# A minibinder against a Pasteurellaceae RelE/ParE family toxin

The binder covered a set of strands, along with neighboring loops and the start of a helix, on a type II toxin-antitoxin system RelE/ParE family toxin from Pasteurellaceae.

Target sequence: MAKTLRISSRAQNDIEEILASVIEYTGFESSGIRLQEDIYQKFETIAYMPSAAGRLREDGTREAFTRRYRIVYTELENEVWIITIIHSSRLYPRI

Starting 63-residue minibinder: SEQERRLLEAFYRALEALREARRRGASQEEVLRAKRNVILAFADVADVNERLGKQLHGIVLRQ

The two are predicted to dock like this:
Amino acid sequence: MAKTLRISSRAQNDIEEILASVIEYTGFESSGIRLQEDIYQKFETIAYMPSAAGRLREDGTREAFTRRYRIVYTELENEVWIITIIHSSRLYPRI
Amino acid sequence: SEQERRLLEAFYRALEALREARRRGASQEEVLRAKRNVILAFADVADVNERLGKQLHGIVLRQ
Repeated sequence: MAKTLRISSRAQNDIEEILASVIEYTGFESSGIRLQEDIYQKFETIAYMPSAAGRLREDGTREAFTRRYRIVYTELENEVWIITIIHSSRLYPRI
Repeated sequence: SEQERRLLEAFYRALEALREARRRGASQEEVLRAKRNVILAFADVADVNERLGKQLHGIVLRQ
């Protein structure tokens, strides 16, 4: 049974920034649409199987990947919280 | 460090606000906002100190 999915305000801002950057960089709105679909599809997988969808981090949160983006989340008793989304391996620190 | 102390204090303030909202019988929306604040404050601590973050994560799991 899938847990209730919660997306933090930080993760919502991250998604908006990521999509805007991809569209600006590629010049194609379709690149943003496909990426958004991939991100939200991964969210559904996380909600369905949170312990299997991602790797445990040292701080107790988990991380899953879609494309080059890392989705940081934590599982609570009745819900899963998406905390932040960051470029995984080749992004400079966000600031 | 000073940064760690400030972030830790912010976490416990958010946690107390959540607990107060629950005691008061606040609306579901208010409780959810308070819980979100606890999650985000925890993440700020974990971002600068993973070991301290893991300790706080135990508290977060009970929320």

Binder helix 2 lay across the target's strand residues W81 and I83 and reached its helical R10, while helix 3 met the target's acidic loop at E58 and D59. All structures and outcomes here were computed, and none was tested experimentally. Each mutant was made from the incumbent, the best design so far, and compared with it. Swaps always name binder residues.

## The acidic loop and the surface around W81

E50P replaced a helix 3 glutamate that rested against the target's E58. Predicted affinity rose sharply, and the mutant became the incumbent. Proline kept that contact, and binder D47 gained a salt bridge to target R10. Removing a negative charge beside an acidic loop probably helped, and proline may also have stiffened the backbone.

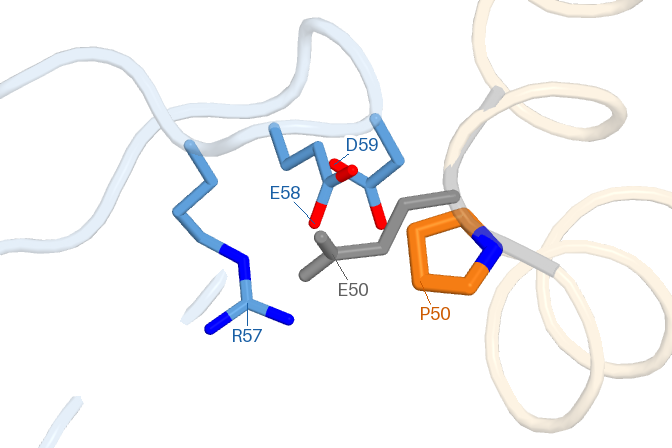
E50P, with the old side chain in gray, the new one in orange and target R57, E58 and D59 in blue. In every panel, a dashed line is a polar contact in that particular model; the discussion ignores those that don't recur across predictions.

R36Y exchanged a helix 2 arginine that lay against the target's W81. The swap was computed to be highly unfavorable. No reliable binding arrangement emerged, so it is only a guess that the rigid ring fitted poorly where a flexible chain had been.

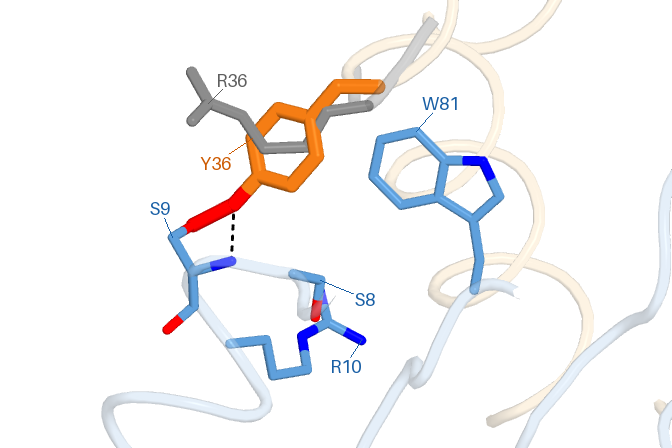
R36Y near target S8, S9, R10 and W81.

In helix 2, L40T shortened a leucine that leaned on the target's R10. It was predicted to weaken binding. Threonine only grazed R10, and binder I39 lost its packing against target I83. A small, polar, beta-branched residue may have suited both the contact and the helix less well.

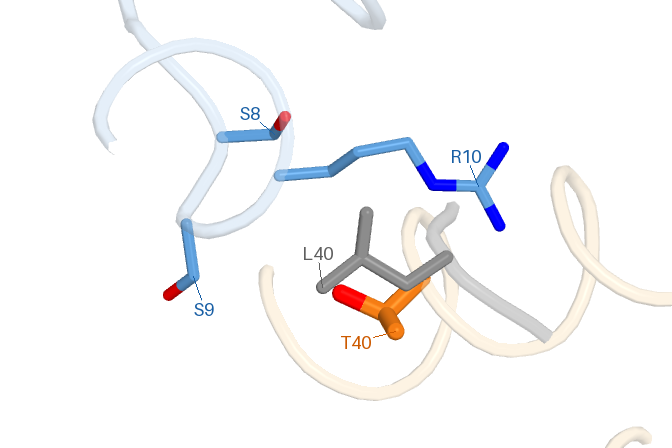
L40T beside target S8, S9 and R10.

## The strands and their neighboring loops

L61I altered a helix 3 leucine in faint contact with the target's T74 and E75. This was predicted to stabilize the complex and was carried forward. Isoleucine also brushed target L76 and E77, which suggested a better local fit, although such light contacts explained little.

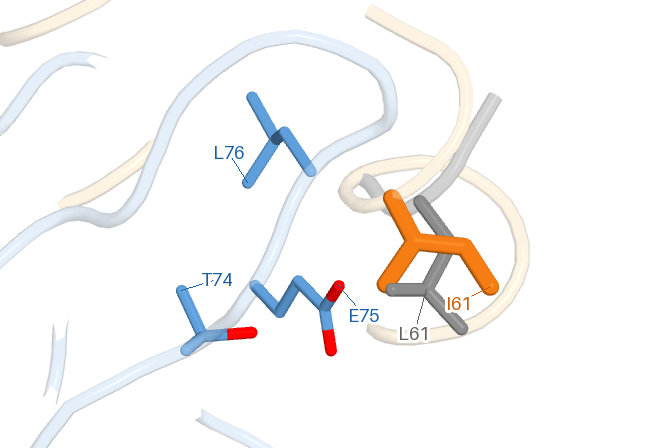
L61I beside target T74, E75 and L76.

K35A removed a helix 2 lysine that formed a salt bridge with the target's E79 and lay along its W81. Predicted affinity fell. Alanine scarcely reached W81 and could not pair with E79, the likely sources of the loss. Elsewhere, binder H57 gained a hydrogen bond to the target's G60 backbone, while binder L40 came off target R10.

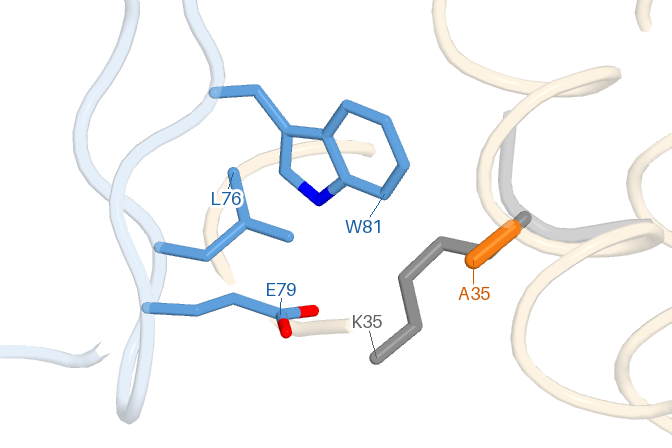
K35A with target L76, E79 and W81.

F42Y+D44H changed two helix 2 residues, a phenylalanine against the target's T61 and an aspartate paired with its R10. Together they were predicted to weaken binding greatly. Tyrosine kept the T61 contact and hydrogen-bonded to the target's D59 backbone, but histidine hardly met R10, and binder I39 and L40 lost packing. The missing salt bridge may have contributed, though neither swap was tried alone.

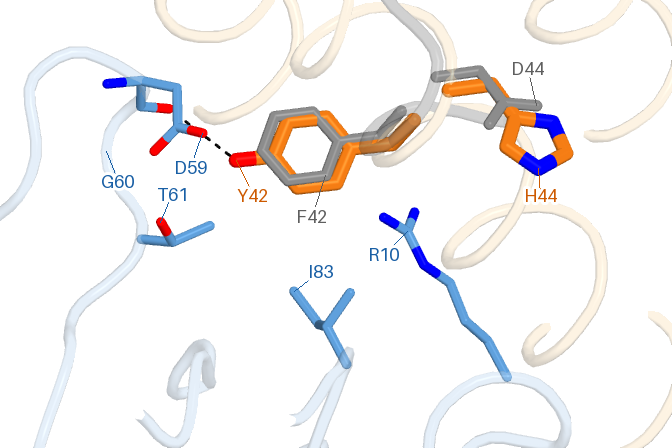
F42Y+D44H among target R10, D59, G60, T61 and I83.

G53A added a methyl group to a helix 3 glycine that just reached the target's D59. Predicted affinity was essentially unchanged, and the incumbent stayed. Alanine touched D59 just as lightly. Binder I39 lost its packing on target I83, and binder L40 and D44 their interactions with target R10, suggesting that these contacts had some leeway.

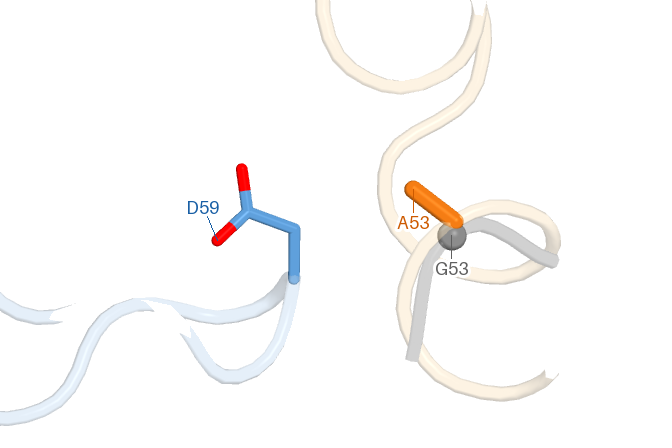
G53A next to target D59.

H57L replaced a helix 3 histidine that sat against the target's G60 and hydrogen-bonded to its T74. The swap was predicted to destabilize the complex severely, and the binder could not be placed with confidence. Leucine has neither a flat ring nor a polar side chain, and this site probably needed one or both.

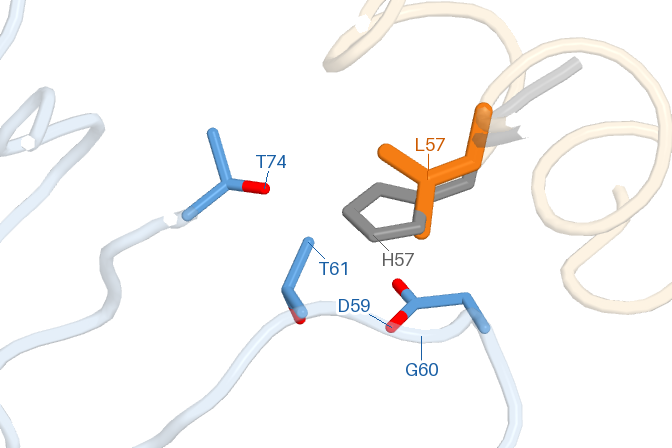
H57L with target D59, G60, T61 and T74.

R36W+K54I put hydrophobic residues in place of the arginine on the target's W81 and a helix 3 lysine on its D59. Predicted affinity fell steeply, leaving no trustworthy bound structure. Another aromatic residue at position 36 echoed R36Y, but losing a positive charge beside the acidic loop could also have been responsible.

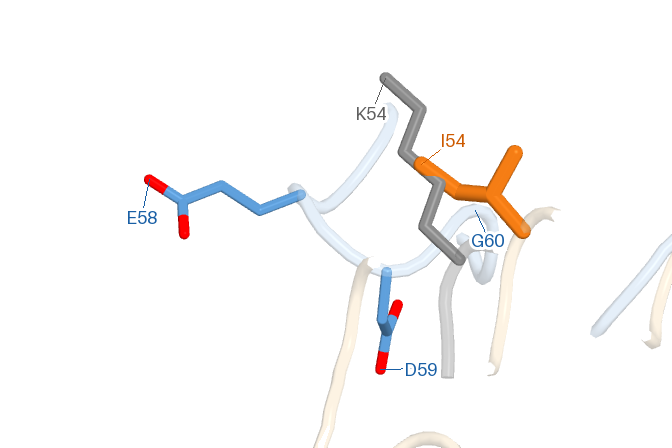
The K54I swap near target E58, D59 and G60.

I39M+I61E changed the helix 2 isoleucine on the target's W81 and I83 and the helix 3 isoleucine skimming its T74 to E77. The pair was computed to be very unfavorable, and the binding geometry was uncertain. Glutamate may have been repelled by target E75 and E77, but this mutant could not separate the swaps.

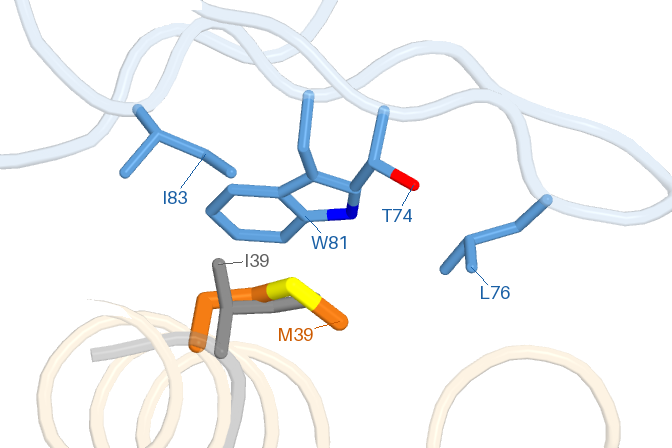
The I39M swap among target T74, L76, W81 and I83.

L32Q+R51K replaced a helix 2 leucine against the target's R6 and W81 and a helix 3 arginine at the fringe of its E58. The combination was computed to be about neutral and was not kept. Glutamine retained only R6, lysine still grazed E58, and binder D47 lost its bridge to target R10. Both positions seemed tolerant.

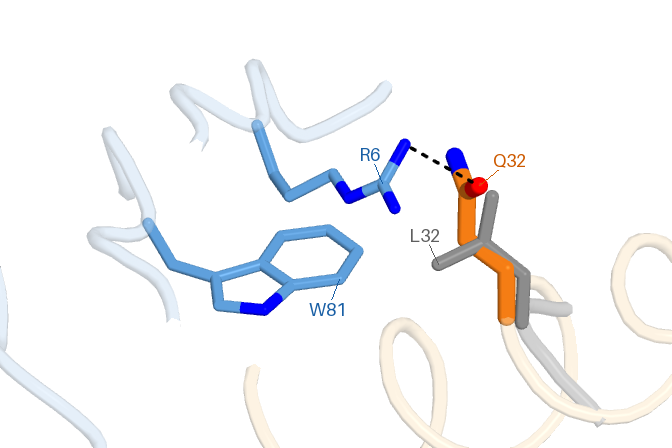
The L32Q swap beside target R6 and W81.

K35N put a short amide in place of the lysine that engaged the target's E79 and W81. A large fall in predicted affinity followed. Asparagine hydrogen-bonded to E79 but left W81, while binder I61 settled against target L76. As with alanine, the missing charge and reach were the probable cause.

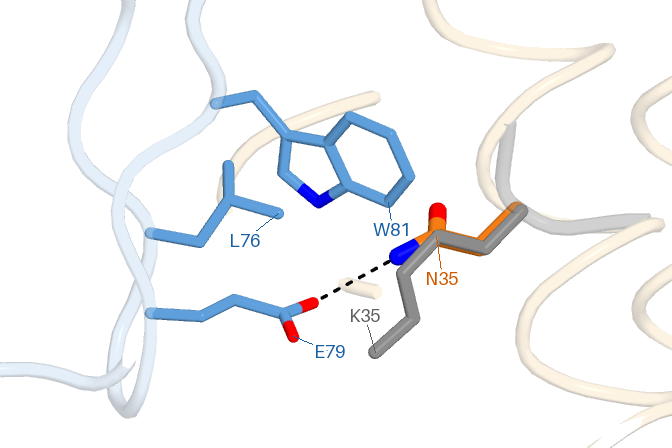
K35N near target L76, E79 and W81.

I61A trimmed the isoleucine that lightly met the target's T74 to E77. Predicted affinity held roughly level, so isoleucine remained. The alanine's backbone hydrogen-bonded to that of target E77. Binder I39 reached target L76 and binder H57 bonded to the target's G60 backbone, while binder D47 lost its salt bridge. The new contacts may have compensated for the smaller side chain.

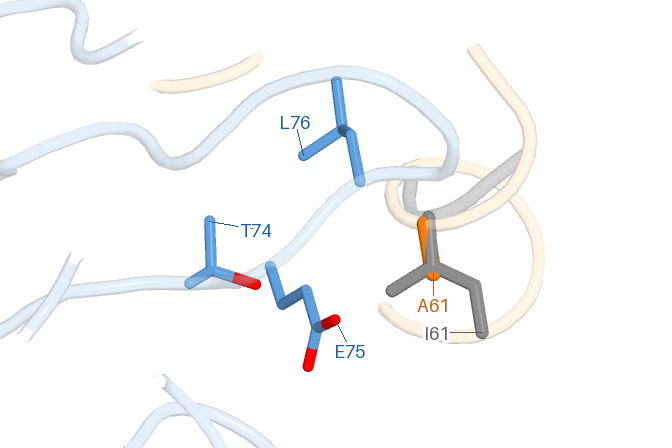
I61A alongside target T74, E75 and L76.

A46R enlarged a helix 2 alanine nestled against the target's D59. It was predicted to destabilize the complex markedly. Arginine made a salt bridge with D59 and hydrogen bonds to target T61 and Y92, but approached the target's positive R57. Binder F42 displaced I39 as the contact for target I83, and binder P50 left target E58. Repulsion and crowding plausibly outweighed the added bonds.

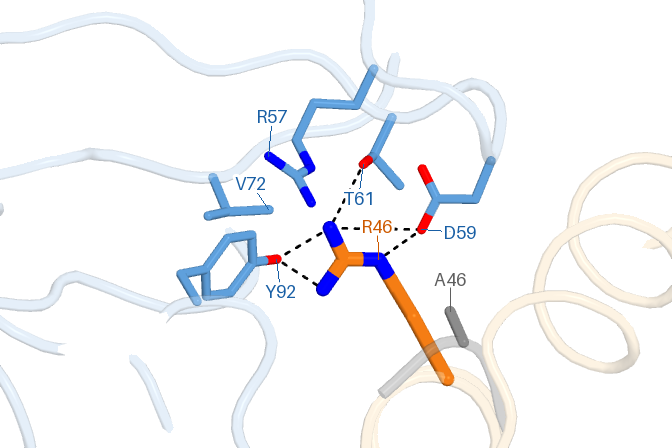
A46R amid target R57, D59, T61, V72 and Y92.

Q63R changed the binder's terminal loop residue, which had only a glancing contact with the target's L76. The swap was computed to be strongly unfavorable. Arginine found no consistent partner on the target, and the contacts did not explain so large an effect.

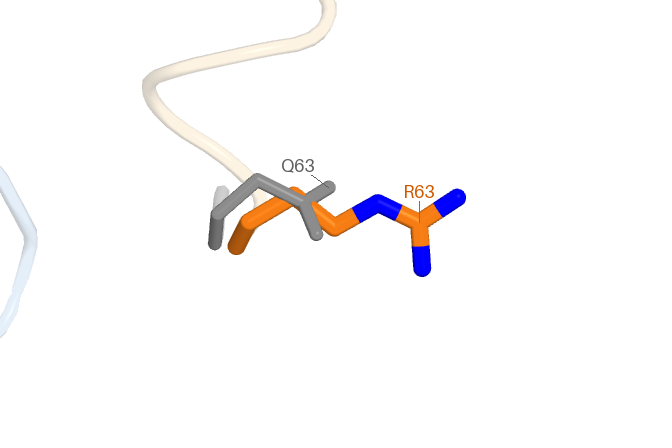
Q63R, with no target residue close enough to be drawn.

## Helix 2 against the target's R6, S9 and W81

R36D+I39M replaced the arginine on the target's W81 and the isoleucine on its W81 and I83. The pair was predicted to strengthen binding and entered the incumbent. Aspartate stayed against W81 and hydrogen-bonded to the side chain and backbone of target S9, while methionine spanned target T74, L76 and W81. Binder F42 gained target I83 and binder H57 bonded to the target's G60 backbone, though binder L32 left W81 and D47 lost its bridge. A carboxylate suits the start of a target helix, and flexible methionine can adapt to a strand surface, so either swap could have helped.

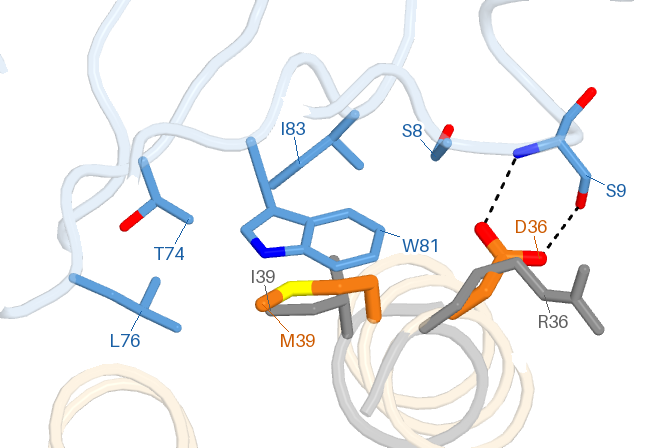
R36D+I39M with target S8, S9, T74, L76, W81 and I83.

K35R substituted arginine for the lysine on the target's E79 and W81. Little changed in predicted affinity, and lysine was retained. Arginine preserved both interactions, probably because it too is long and positive, although it came near the target's like-charged R6. Binder M39 traded target L76 for I83, which binder F42 released.

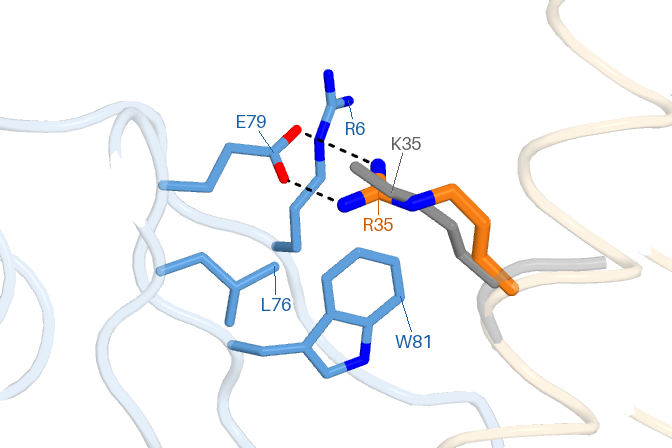
K35R among target R6, L76, E79 and W81.

D36K reversed the charge of the aspartate that bonded to the target's S9 and touched its W81. This was predicted to weaken binding substantially. Lysine kept only W81, and restored contacts from binder L32 and D47 did not compensate. With M39 unchanged, the result suggested that aspartate's hydrogen bonds to S9 mattered.

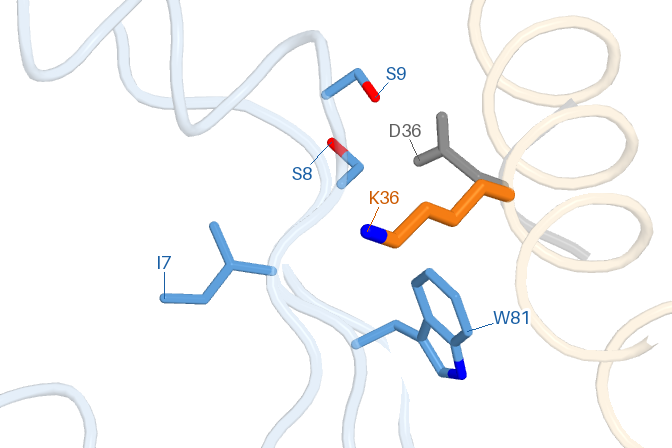
D36K beside target I7, S8, S9 and W81.

L32Y introduced a ring where leucine rested on the target's R6. It was computed to be neither favorable nor unfavorable, and the incumbent stood. Tyrosine made the same contact, consistent with a permissive edge position.

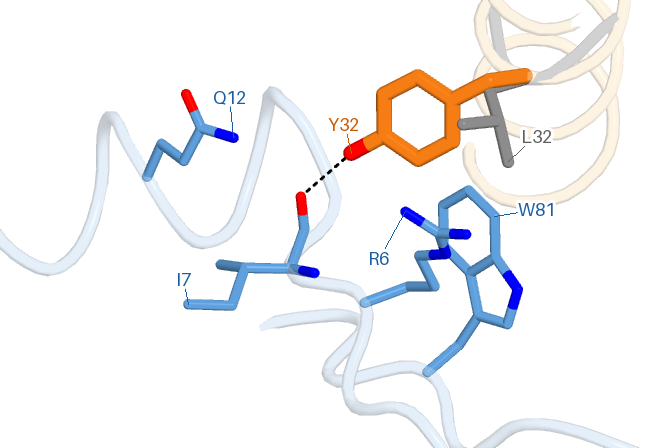
L32Y near target R6, I7, Q12 and W81.

## The interface as a whole

The best design carried R36D+I39M+E50P+L61I. Its predicted affinity was far above that of the start, and its interface was modelled with confidence.

Final sequence: SEQERRLLEAFYRALEALREARRRGASQEEVLRAKDNVMLAFADVADVNPRLGKQLHGIVIRQ

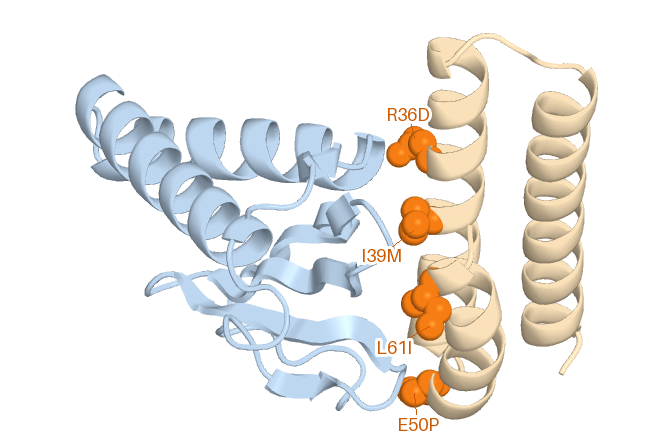
The final complex, with the target in pale blue, the binder in pale orange and side chains that differ from the start as orange spheres.

On binder helix 2, the predictions favored a long, positive side chain at 35 for the target's E79 and W81, and aspartate at 36 for its S9, accompanied by methionine at 39 across the strands. They also favored keeping leucine at 40 and a small residue at 46. Binder F42 and D44 were best left in place, though they were changed only together.

On helix 3, the predictions favored proline over glutamate at 50 beside the acidic loop, histidine at 57 for the target's G60 and T74, and isoleucine or alanine at 61. Positions 32, 51 and 53 tolerated the swaps tried.

The choices to avoid were aromatic residues or lysine at 36, short neutral residues at 35, threonine at 40, leucine at 57, arginine at 46 or 63, and possibly an acid at 61.